# Minibinder design review: oxidized purine nucleoside triphosphate hydrolase

The target was oxidized purine nucleoside triphosphate hydrolase.

Target sequence: MGATRLYTLVLVLQPQRVLLGMKKRGFGAGRWNGFGGKVEEGETVEEGAKRELQEESGLTAGTLHKVGQITFEFVGSPEPMDVHIFCTDHVQGTPTESDEMRPQWFQLDQIPFNDMWPDDSYWFPLLLQKKKFLGHFRFQGQDTIVAHTLREVDQL

Starting binder sequence: VSESIIEQGKKLALYLAARLGGLSPSEPKKVISTFNAKTGILEVKILEKNGLTLIVGFDLYLKDQLKKLMKEFGVEYKED

Backbone model:
């Protein structure tokens, strides 16, 4: 699979709250999401995750913990997205709005799933239970999940 | 959605589990299915030998996509 594109997603998850960003433009605009983007040449996936968190939220992460990996497939698009998902509860700085994202803290019982990508409703519960997961989601457009698999795993 | 379509969907779920979900094709432990008539989602939960859970889901109301999935994974689509 040499053509699969690598992406990162970081959730800043603390005991009672999670930090999300409102995507202001581009792919996924109008939805709350974690922070992330494409992995660049010459960096590891973890290095890309930290870079994107800093660029989009102003936060510097300490240790990132691998929590999941999801392949996204969009009908009609030839390149699957291989998204590596991390969480951390230790960051430095203050969440700062960027051109791409407007950060906001959410209490864990007030996560705005109706204004997020629809797959999040499936795997966020696993994230909150400190479970690790592997997933595959096939989308028709940006609103419809045609099929999915979601697997709990011991190790990533 | 007929019972025949639900049974075909259960077959599809096992194939999806094997191809996309990493399930060993030899020995699923227990399989539990639930159909949600409000959303159209058939959810199939597979309990693996190692005690972990694999969930497979797809929308039985998306007829064109369902037919494509069944063709892709070799499950016969029948309406009866």
């Amino acid at each position: 699979m040499g053509a699969t594109r690598l992406y990162t997603l970081v959730l800043v998850l603390q005991p009672q709250r999670v930090l999300l960003g409102m995507k202001k433009r581009g792919f996924g605009a109008g939805r709350w999401n974690g922070f992330g983007g494409k992995v660049e040449e010459g960096e590891t996936v973890e290095e890309g995750a930290k870079r994107e968190l800093q660029e989009e939220s102003g936060l510097t992460a300490g240790t990132l913990h691998k929590v999941g990996q999801i392949t996204f497939e969009f009908v009609g698009s030839p390149e699957p997205m291989d998204v590596h998902i991390f969480c951390t509860d230790h960051v430095q700085g203050t969440p700062t709005e960027s051109d791409e994202m407007r950060p906001q803290w959410f209490q864990l019982d007030q996560i705005p799933f109706n204004d997020m990508w629809p797959d999040d409703s499936y795997w966020f519960p696993l994230l909150l239970q400190k479970k690790k997961f592997l997933g595959h989601f096939r989308f028709q457009g940006q609103d419809t999940i045609v099929a999915h698999t979601l697997r709990e795993v011991d190790q990533l | 959605v007929s019972e025949s379509i639900i049974e075909q969907g259960k077959k599809l779920a096992l194939y999806l589990a094997a191809r996309l979900g990493g399930l060993s094709p030899s020995e699923p432990k227990k399989v539990i299915s639930t159909f949600n008539a409000k959303t159209g989602i058939l959810e199939v939960k597979i309990l693996e030998k190692n005690g972990l859970t694999l969930i497979v889901g797809f929308d039985l109301y998306l007829k064109d996509q369902l037919k494509k999935l069944m063709k892709e994974f070799g499950v016969e689509y029948k309406e009866d």

All structures were computer models, and the effects on binding were predicted from them, not measured.

## 1. L20P/F58D

The binder variant L20P/F58D was expected to be a much weaker binder than the starting design, which remained the parent sequence. Leu20, in helix 1, had packed against target His136, and Phe58, in strand 3, against target Ala147. Neither replacement held a steady contact, and the binder docked differently. Proline can disrupt a helix and aspartate suits a nonpolar contact poorly, so either mutation could have been responsible.

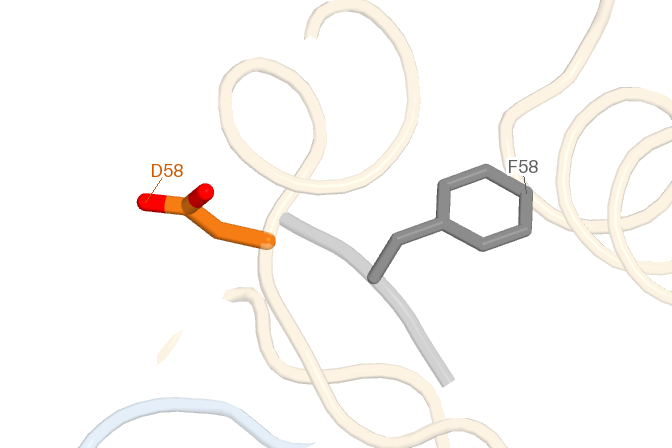
F58D with the old binder laid onto the new pose, the old side chain gray and the new one orange; target residues, blue in close-ups, are too distant to appear here. Only one of the repeated predictions is pictured each time, with dashes for its possible hydrogen bonds; only those that persist from model to model count as bonds in the text.

## 2. L16I/Q65M

L16I/Q65M was expected to be a stronger binder and became the parent sequence. In helix 2, Gln65 had hydrogen-bonded to target Gln140 and rested against target Val146. Met65 gave up the hydrogen bond and packed against both, suggesting that a flexible nonpolar side chain suited this patch. Binder Leu16 had grazed target Ala147 and Thr149, while Ile16 grazed only Thr149. Neither mutation was tested alone.

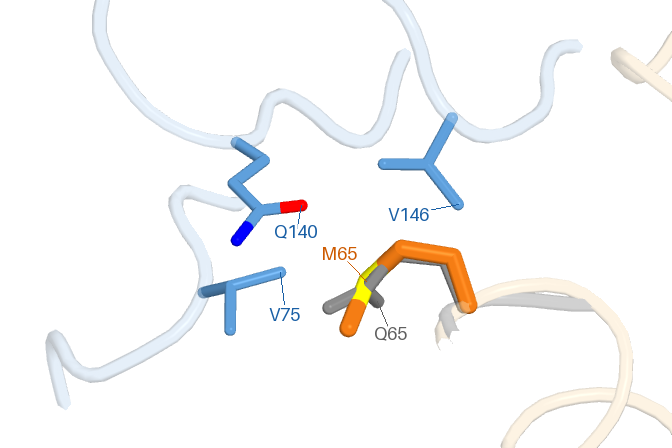
Q65M with target Val75, Gln140 and Val146.

## 3. F58Y/L62F

A much weaker binder was predicted for F58Y/L62F, and it was dropped. Tyr58 kept the contact with target Ala147. In the following loop, Leu62 had only brushed target Thr144, whereas Phe62 packed against target Gln140 and Val146. Elsewhere, binder Gly22 lost its backbone hydrogen bond to target Arg151, and binder Leu69 came away from target Val146. The larger side chains may have shifted how the binder sat.

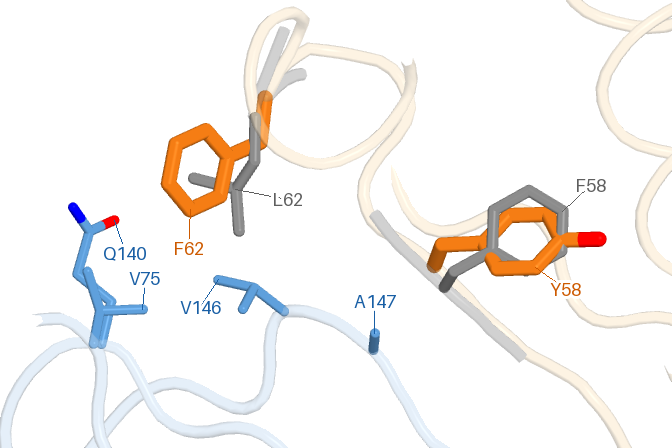
L62F and F58Y with target Val75, Gln140, Val146 and Ala147, the old binder laid onto the new pose.

## 4. I16V/E72D

I16V/E72D was also expected to be a much weaker binder, so the parent sequence stood. Glu72, in helix 2, had formed a salt bridge with target Arg138, which Asp72 scarcely reached, and binder Leu69 lost its packing against target Val146. Val16 touched target Thr149 as lightly as isoleucine had. Aspartate's shorter reach was a plausible cause, since the charge was unchanged.

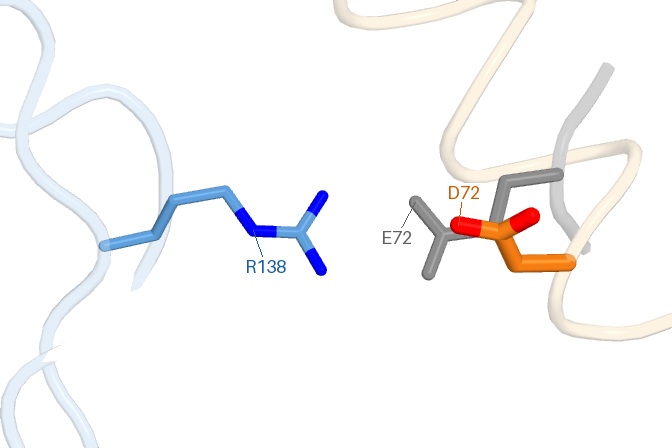
E72D with target Arg138.

## 5. L52K/F58I

With L52K/F58I, the design was expected to be a stronger binder, and both strand 3 mutations were carried forward. Leu52 had packed against target Glu152 and Val153. Lys52 kept the Glu152 contact and formed a salt bridge with target Asp154, a reasonable match for this acidic stretch.

Ile58 only skimmed target Val146 and Ala147, where Phe58 had packed against Ala147. Nearby, binder Asp59 regained the starting design's backbone hydrogen bond with target Val146, and binder Leu62 settled against target Thr144 and Val146, although binder Leu69 lost its packing on Ala147. Both charge pairing and a better-seated strand may have contributed.

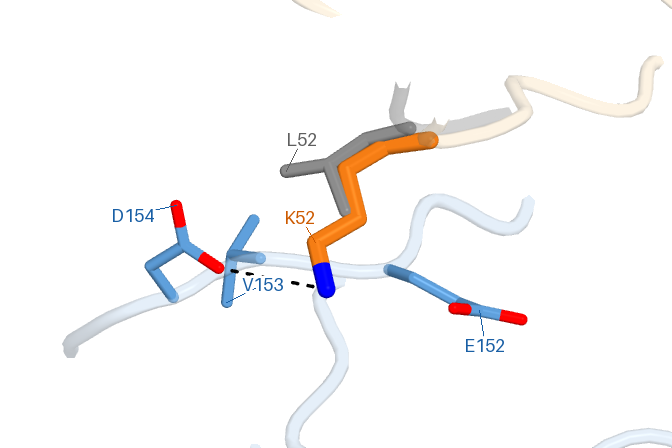
L52K with target Glu152, Val153 and Asp154.

## 6. G57M/E72Y

G57M/E72Y was predicted to be a much weaker binder and was set aside. In the parent sequence, Gly57 of strand 3 had paired with the backbone of target His148, and Glu72 had bridged to target Arg138. The variant could not be placed reliably on the target, so its contacts were unknown. Crowding at the paired strand and loss of the negative charge were both possible causes.

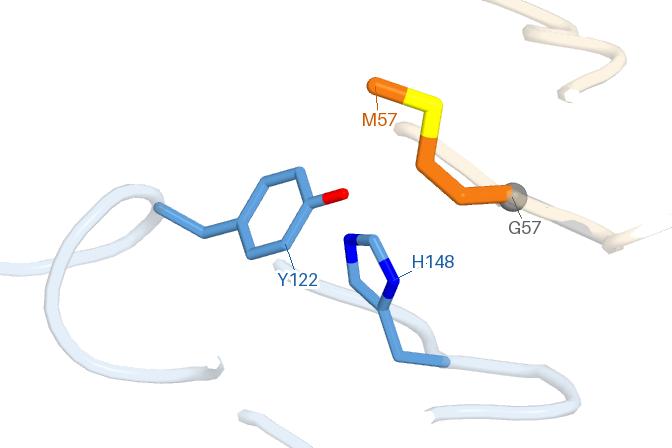
G57M with target Tyr122 and His148.

## 7. G21H/P28Y

G21H/P28Y, expected to be a stronger binder, became the new parent sequence. Gly21, in helix 1, had made only glancing contact with target Thr149 and Arg151. His21 packed against both and against target Leu134, hydrogen-bonded to Thr149 and made a backbone hydrogen bond to Arg151. Its polar ring appeared to fill space that glycine had left empty. Binder Leu69 lost its packing against target Val146. Loop position 28 had no steady target contact before or after, though an indirect effect could not be excluded.

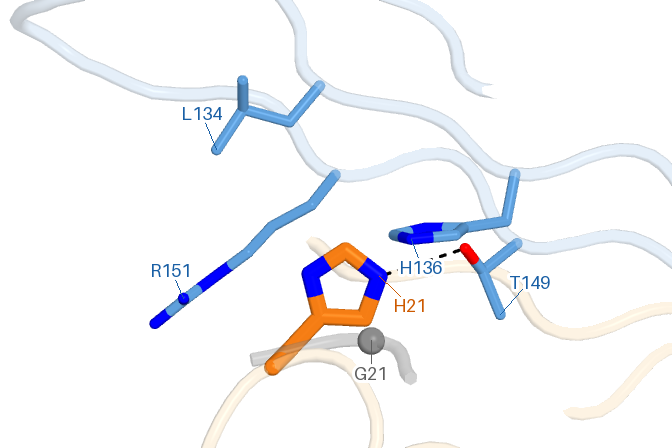
G21H with target Leu134, His136, Thr149 and Arg151.

## 8. I16M/I55M

Predicted binding was about the same with I16M/I55M, which was not adopted. Met16 packed against target Thr149, which Ile16 had only grazed, while binder Leu62 lost its packing against target Thr144. In strand 3, Met55 preserved the backbone hydrogen bond with target Leu150. A contact made through the main chain could explain the tolerance at this position.

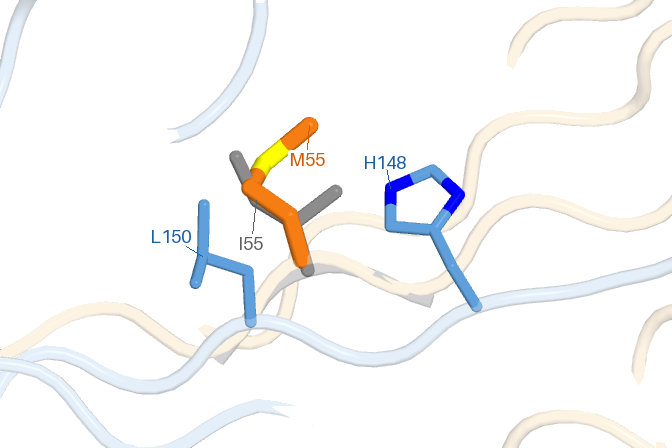
I55M with target His148 and Leu150.

## 9. H21R/I58L

H21R/I58L was expected to be a much weaker binder and was discarded. Arg21 lost histidine's hydrogen bonds and its packing against target Leu134 and Thr149. It still lay against target Arg151, bringing like charges together, and binder Leu20 came away from target His136. Leu58 packed against target Ala147, which isoleucine had only skimmed. Repulsion was a likely contributor, but its effect was not isolated.

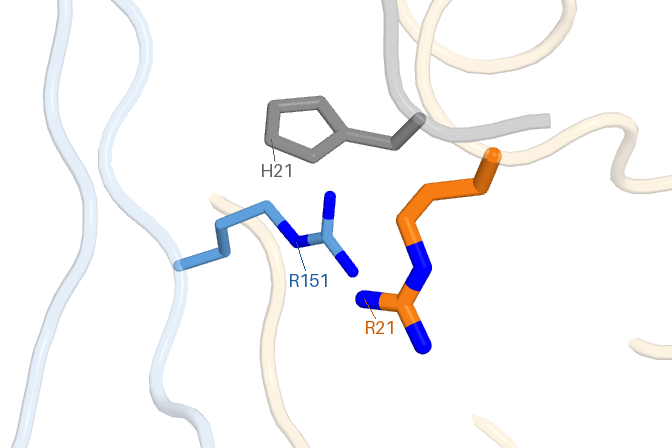
H21R with target Arg151, the old binder laid onto the new pose.

## 10. L23E/L62R

The loop mutations L23E/L62R were expected to give a weaker binder, leaving the parent sequence in place. Glu23 turned a faint contact with target Arg151 into a salt bridge. Arg62 still packed against target Thr144 and added a hydrogen bond to it, but lost leucine's contact with target Val146, against which binder Asp59 now packed. The new polar contacts may not have made up for removing leucine from a nonpolar patch.

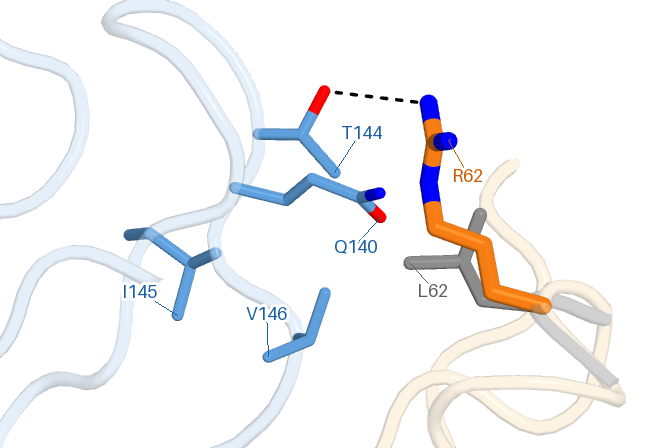
L62R with target Gln140, Thr144, Ile145 and Val146.

## 11. I16L/T53D

I16L/T53D was expected to bind about as well as the parent sequence and was not kept. Restoring Leu16 left the light contact with target Thr149 intact. In strand 3, Asp53 retained threonine's backbone hydrogen bond with target Glu152. That pairing apparently tolerated an acidic side chain even opposite an acidic target residue.

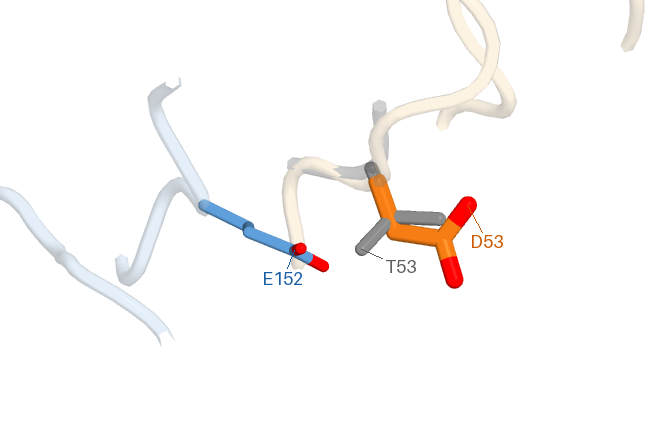
T53D with target Glu152.

## 12. L23Y/K52W

A weaker binder was expected from L23Y/K52W, and neither mutation was retained. Tyr23 packed against and hydrogen-bonded to target Arg151, which leucine had hardly reached. Trp52 lay across target Glu152, Val153 and Asp154, but lacked the salt bridges that Lys52 had made with both acids in the parent sequence. Backbone hydrogen bonds also disappeared between binder His21 and target Arg151, and between binder Thr53 and target Glu152. Added aromatic packing seemed a poor exchange for these polar contacts.

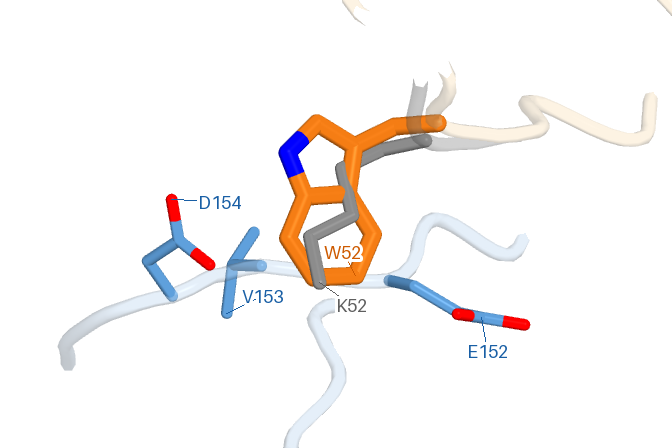
K52W with target Glu152, Val153 and Asp154.

## 13. K52G/L69P

K52G/L69P was predicted to be a much weaker binder and went no further. Gly52 had no steady target contact, forfeiting the salt bridges to target Glu152 and Asp154, and binder Thr53 lost its backbone pairing with Glu152. Pro69 packed against target Arg138, where Leu69 had lightly touched target Arg138 and Ala147. A loosened strand end, proline strain in helix 2, or both could have accounted for the result.

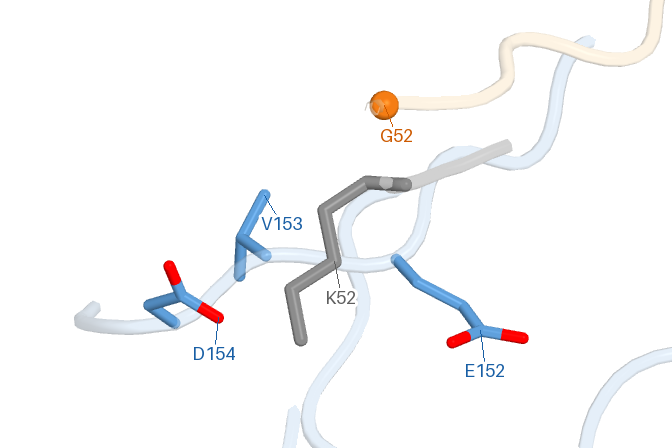
K52G with target Glu152, Val153 and Asp154.

## 14. G57L/L69Q

G57L/L69Q was likewise expected to be a much weaker binder and was rejected. No dependable pose emerged, so the fate of binder Gly57's backbone bond to target His148, and of binder Leu69's light contacts, could not be read. As in variant 6, a bulky residue had replaced Gly57, which suggested limited room there, although both variants also altered helix 2.

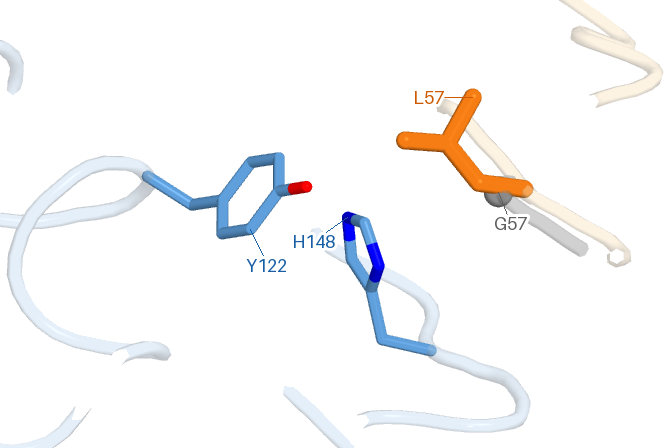
G57L with target Tyr122 and His148.

## 15. T53Y/I55Y

T53Y/I55Y left expected binding essentially unchanged, and the parent sequence was retained. Both tyrosines preserved the backbone pairing, Tyr53 with target Glu152 and Tyr55 with target Leu150. Each added packing and hydrogen bonding to Glu152, and Tyr55 also lay against Leu150. The contacts did not explain why these additions brought no predicted gain.

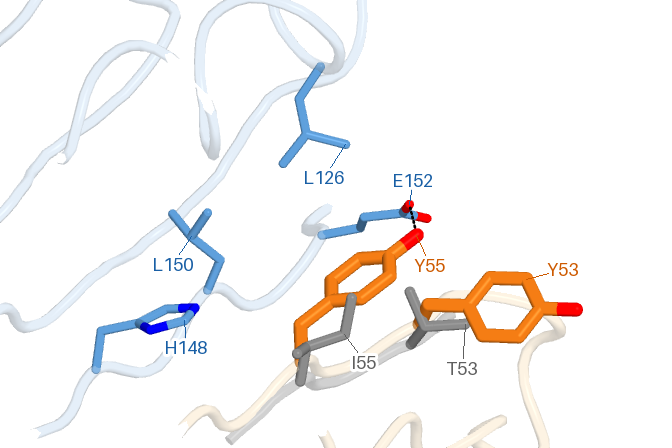
I55Y and T53Y with target Leu126, His148, Leu150 and Glu152.

## 16. T53Q/I58M

Neither a stronger nor a weaker binder was expected from T53Q/I58M, so it was not carried forward. Gln53 kept the backbone hydrogen bond with target Glu152, and Met58, like isoleucine, only brushed target Val146 and Ala147. Neither side chain appeared to bear much of the interface.

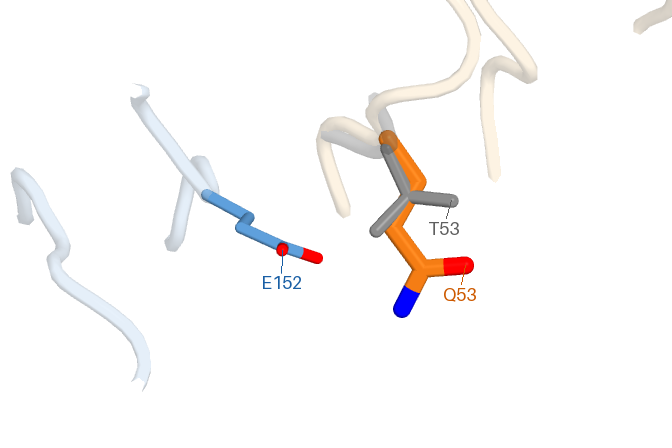
T53Q with target Glu152.

## 17. E48I/D59E

E48I/D59E was expected to be a much weaker binder and was dropped. Glu48, in strand 2, had formed a salt bridge with target Arg151, whereas Ile48 made no lasting contact. Glu59, in strand 3, kept the backbone bond with target Val146 and added packing there, while binder Leu62 lost its own contact with Val146. In helix 1, Leu20 left target His136, and His21 lost its backbone bond to target Arg151. The missing salt bridge or the longer side chain at 59 may have unsettled the wider interface.

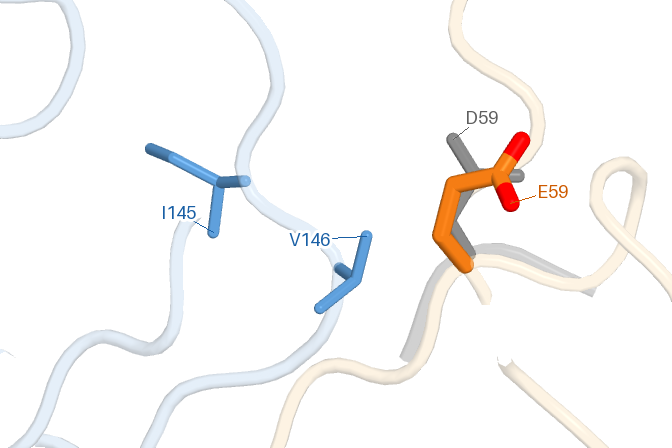
D59E with target Ile145 and Val146.

## 18. G57S/D59N

G57S/D59N was predicted to be a comparable binder, and the parent sequence stayed. Ser57 maintained the backbone pairing with target His148 and also packed against it, suggesting that a small side chain could fit. Asn59 kept the backbone bond with target Val146, so a negative charge at binder position 59 seemed dispensable.

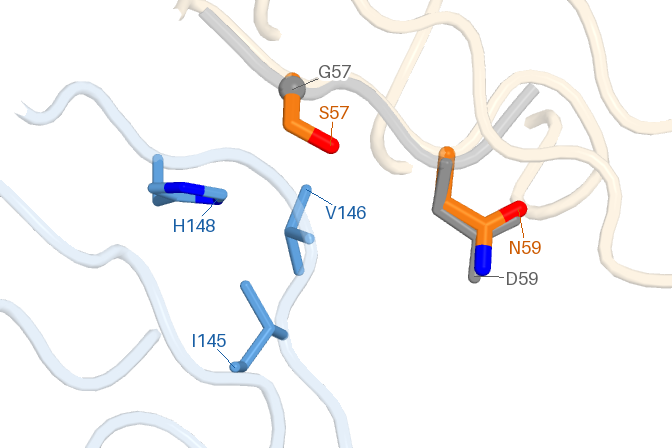
G57S and D59N with target Ile145, Val146 and His148.

## Final design and what the target wants

The best design came from variant 7 and carried L16I/G21H/P28Y/L52K/F58I/Q65M. It was expected to be a much stronger binder than the starting design, and its interface was modelled with confidence.

Final binder sequence: VSESIIEQGKKLALYIAARLHGLSPSEYKKVISTFNAKTGILEVKILEKNGKTLIVGIDLYLKDMLKKLMKEFGVEYKED

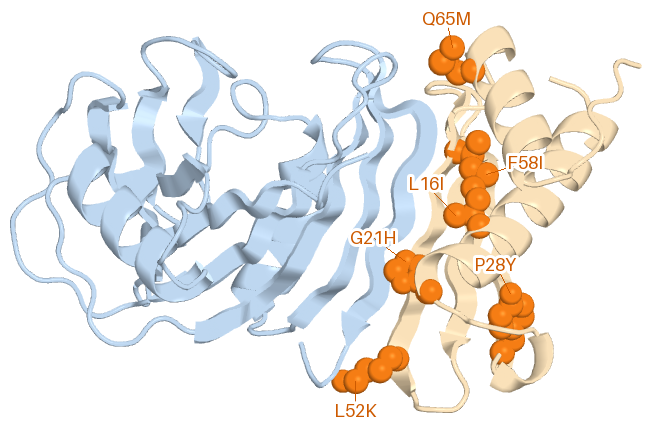
The whole final complex, with the target pale blue, the binder pale orange and side chains that differ from the start as orange spheres.

The predictions favored a binder strand paired along the target's strand, with binder positions 53, 55, 57 and 59 bonded through the backbone to target Glu152, Leu150, His148 and Val146, respectively. Between them, binder Leu54 and Val56, which were never varied, packed against target Arg151 and Thr149. Positions 53 and 55 accepted varied side chains without gain, while 57 appeared to need a small one, glycine or serine.

Around that strand, the favored designs matched the target's charges: binder Glu48 with target Arg151, binder Glu72 with target Arg138, and binder Lys52 with target Glu152 and Asp154. The binder's nonpolar Leu62 and Met65 covered target Val146, with Met65 also reaching target Val75 and Gln140. In helix 1, Leu20 rested on target His136, and His21 combined packing with hydrogen bonding at target Thr149 and Arg151.

The predictions disfavored bulk at binder position 57, proline at helical positions 20 and 69, arginine at 21, phenylalanine or arginine at 62, aspartate or tyrosine at 58, and loss of the salt bridges at 48, 52 or 72. Because every variant carried a pair of mutations, these preferences at single positions remained inferences.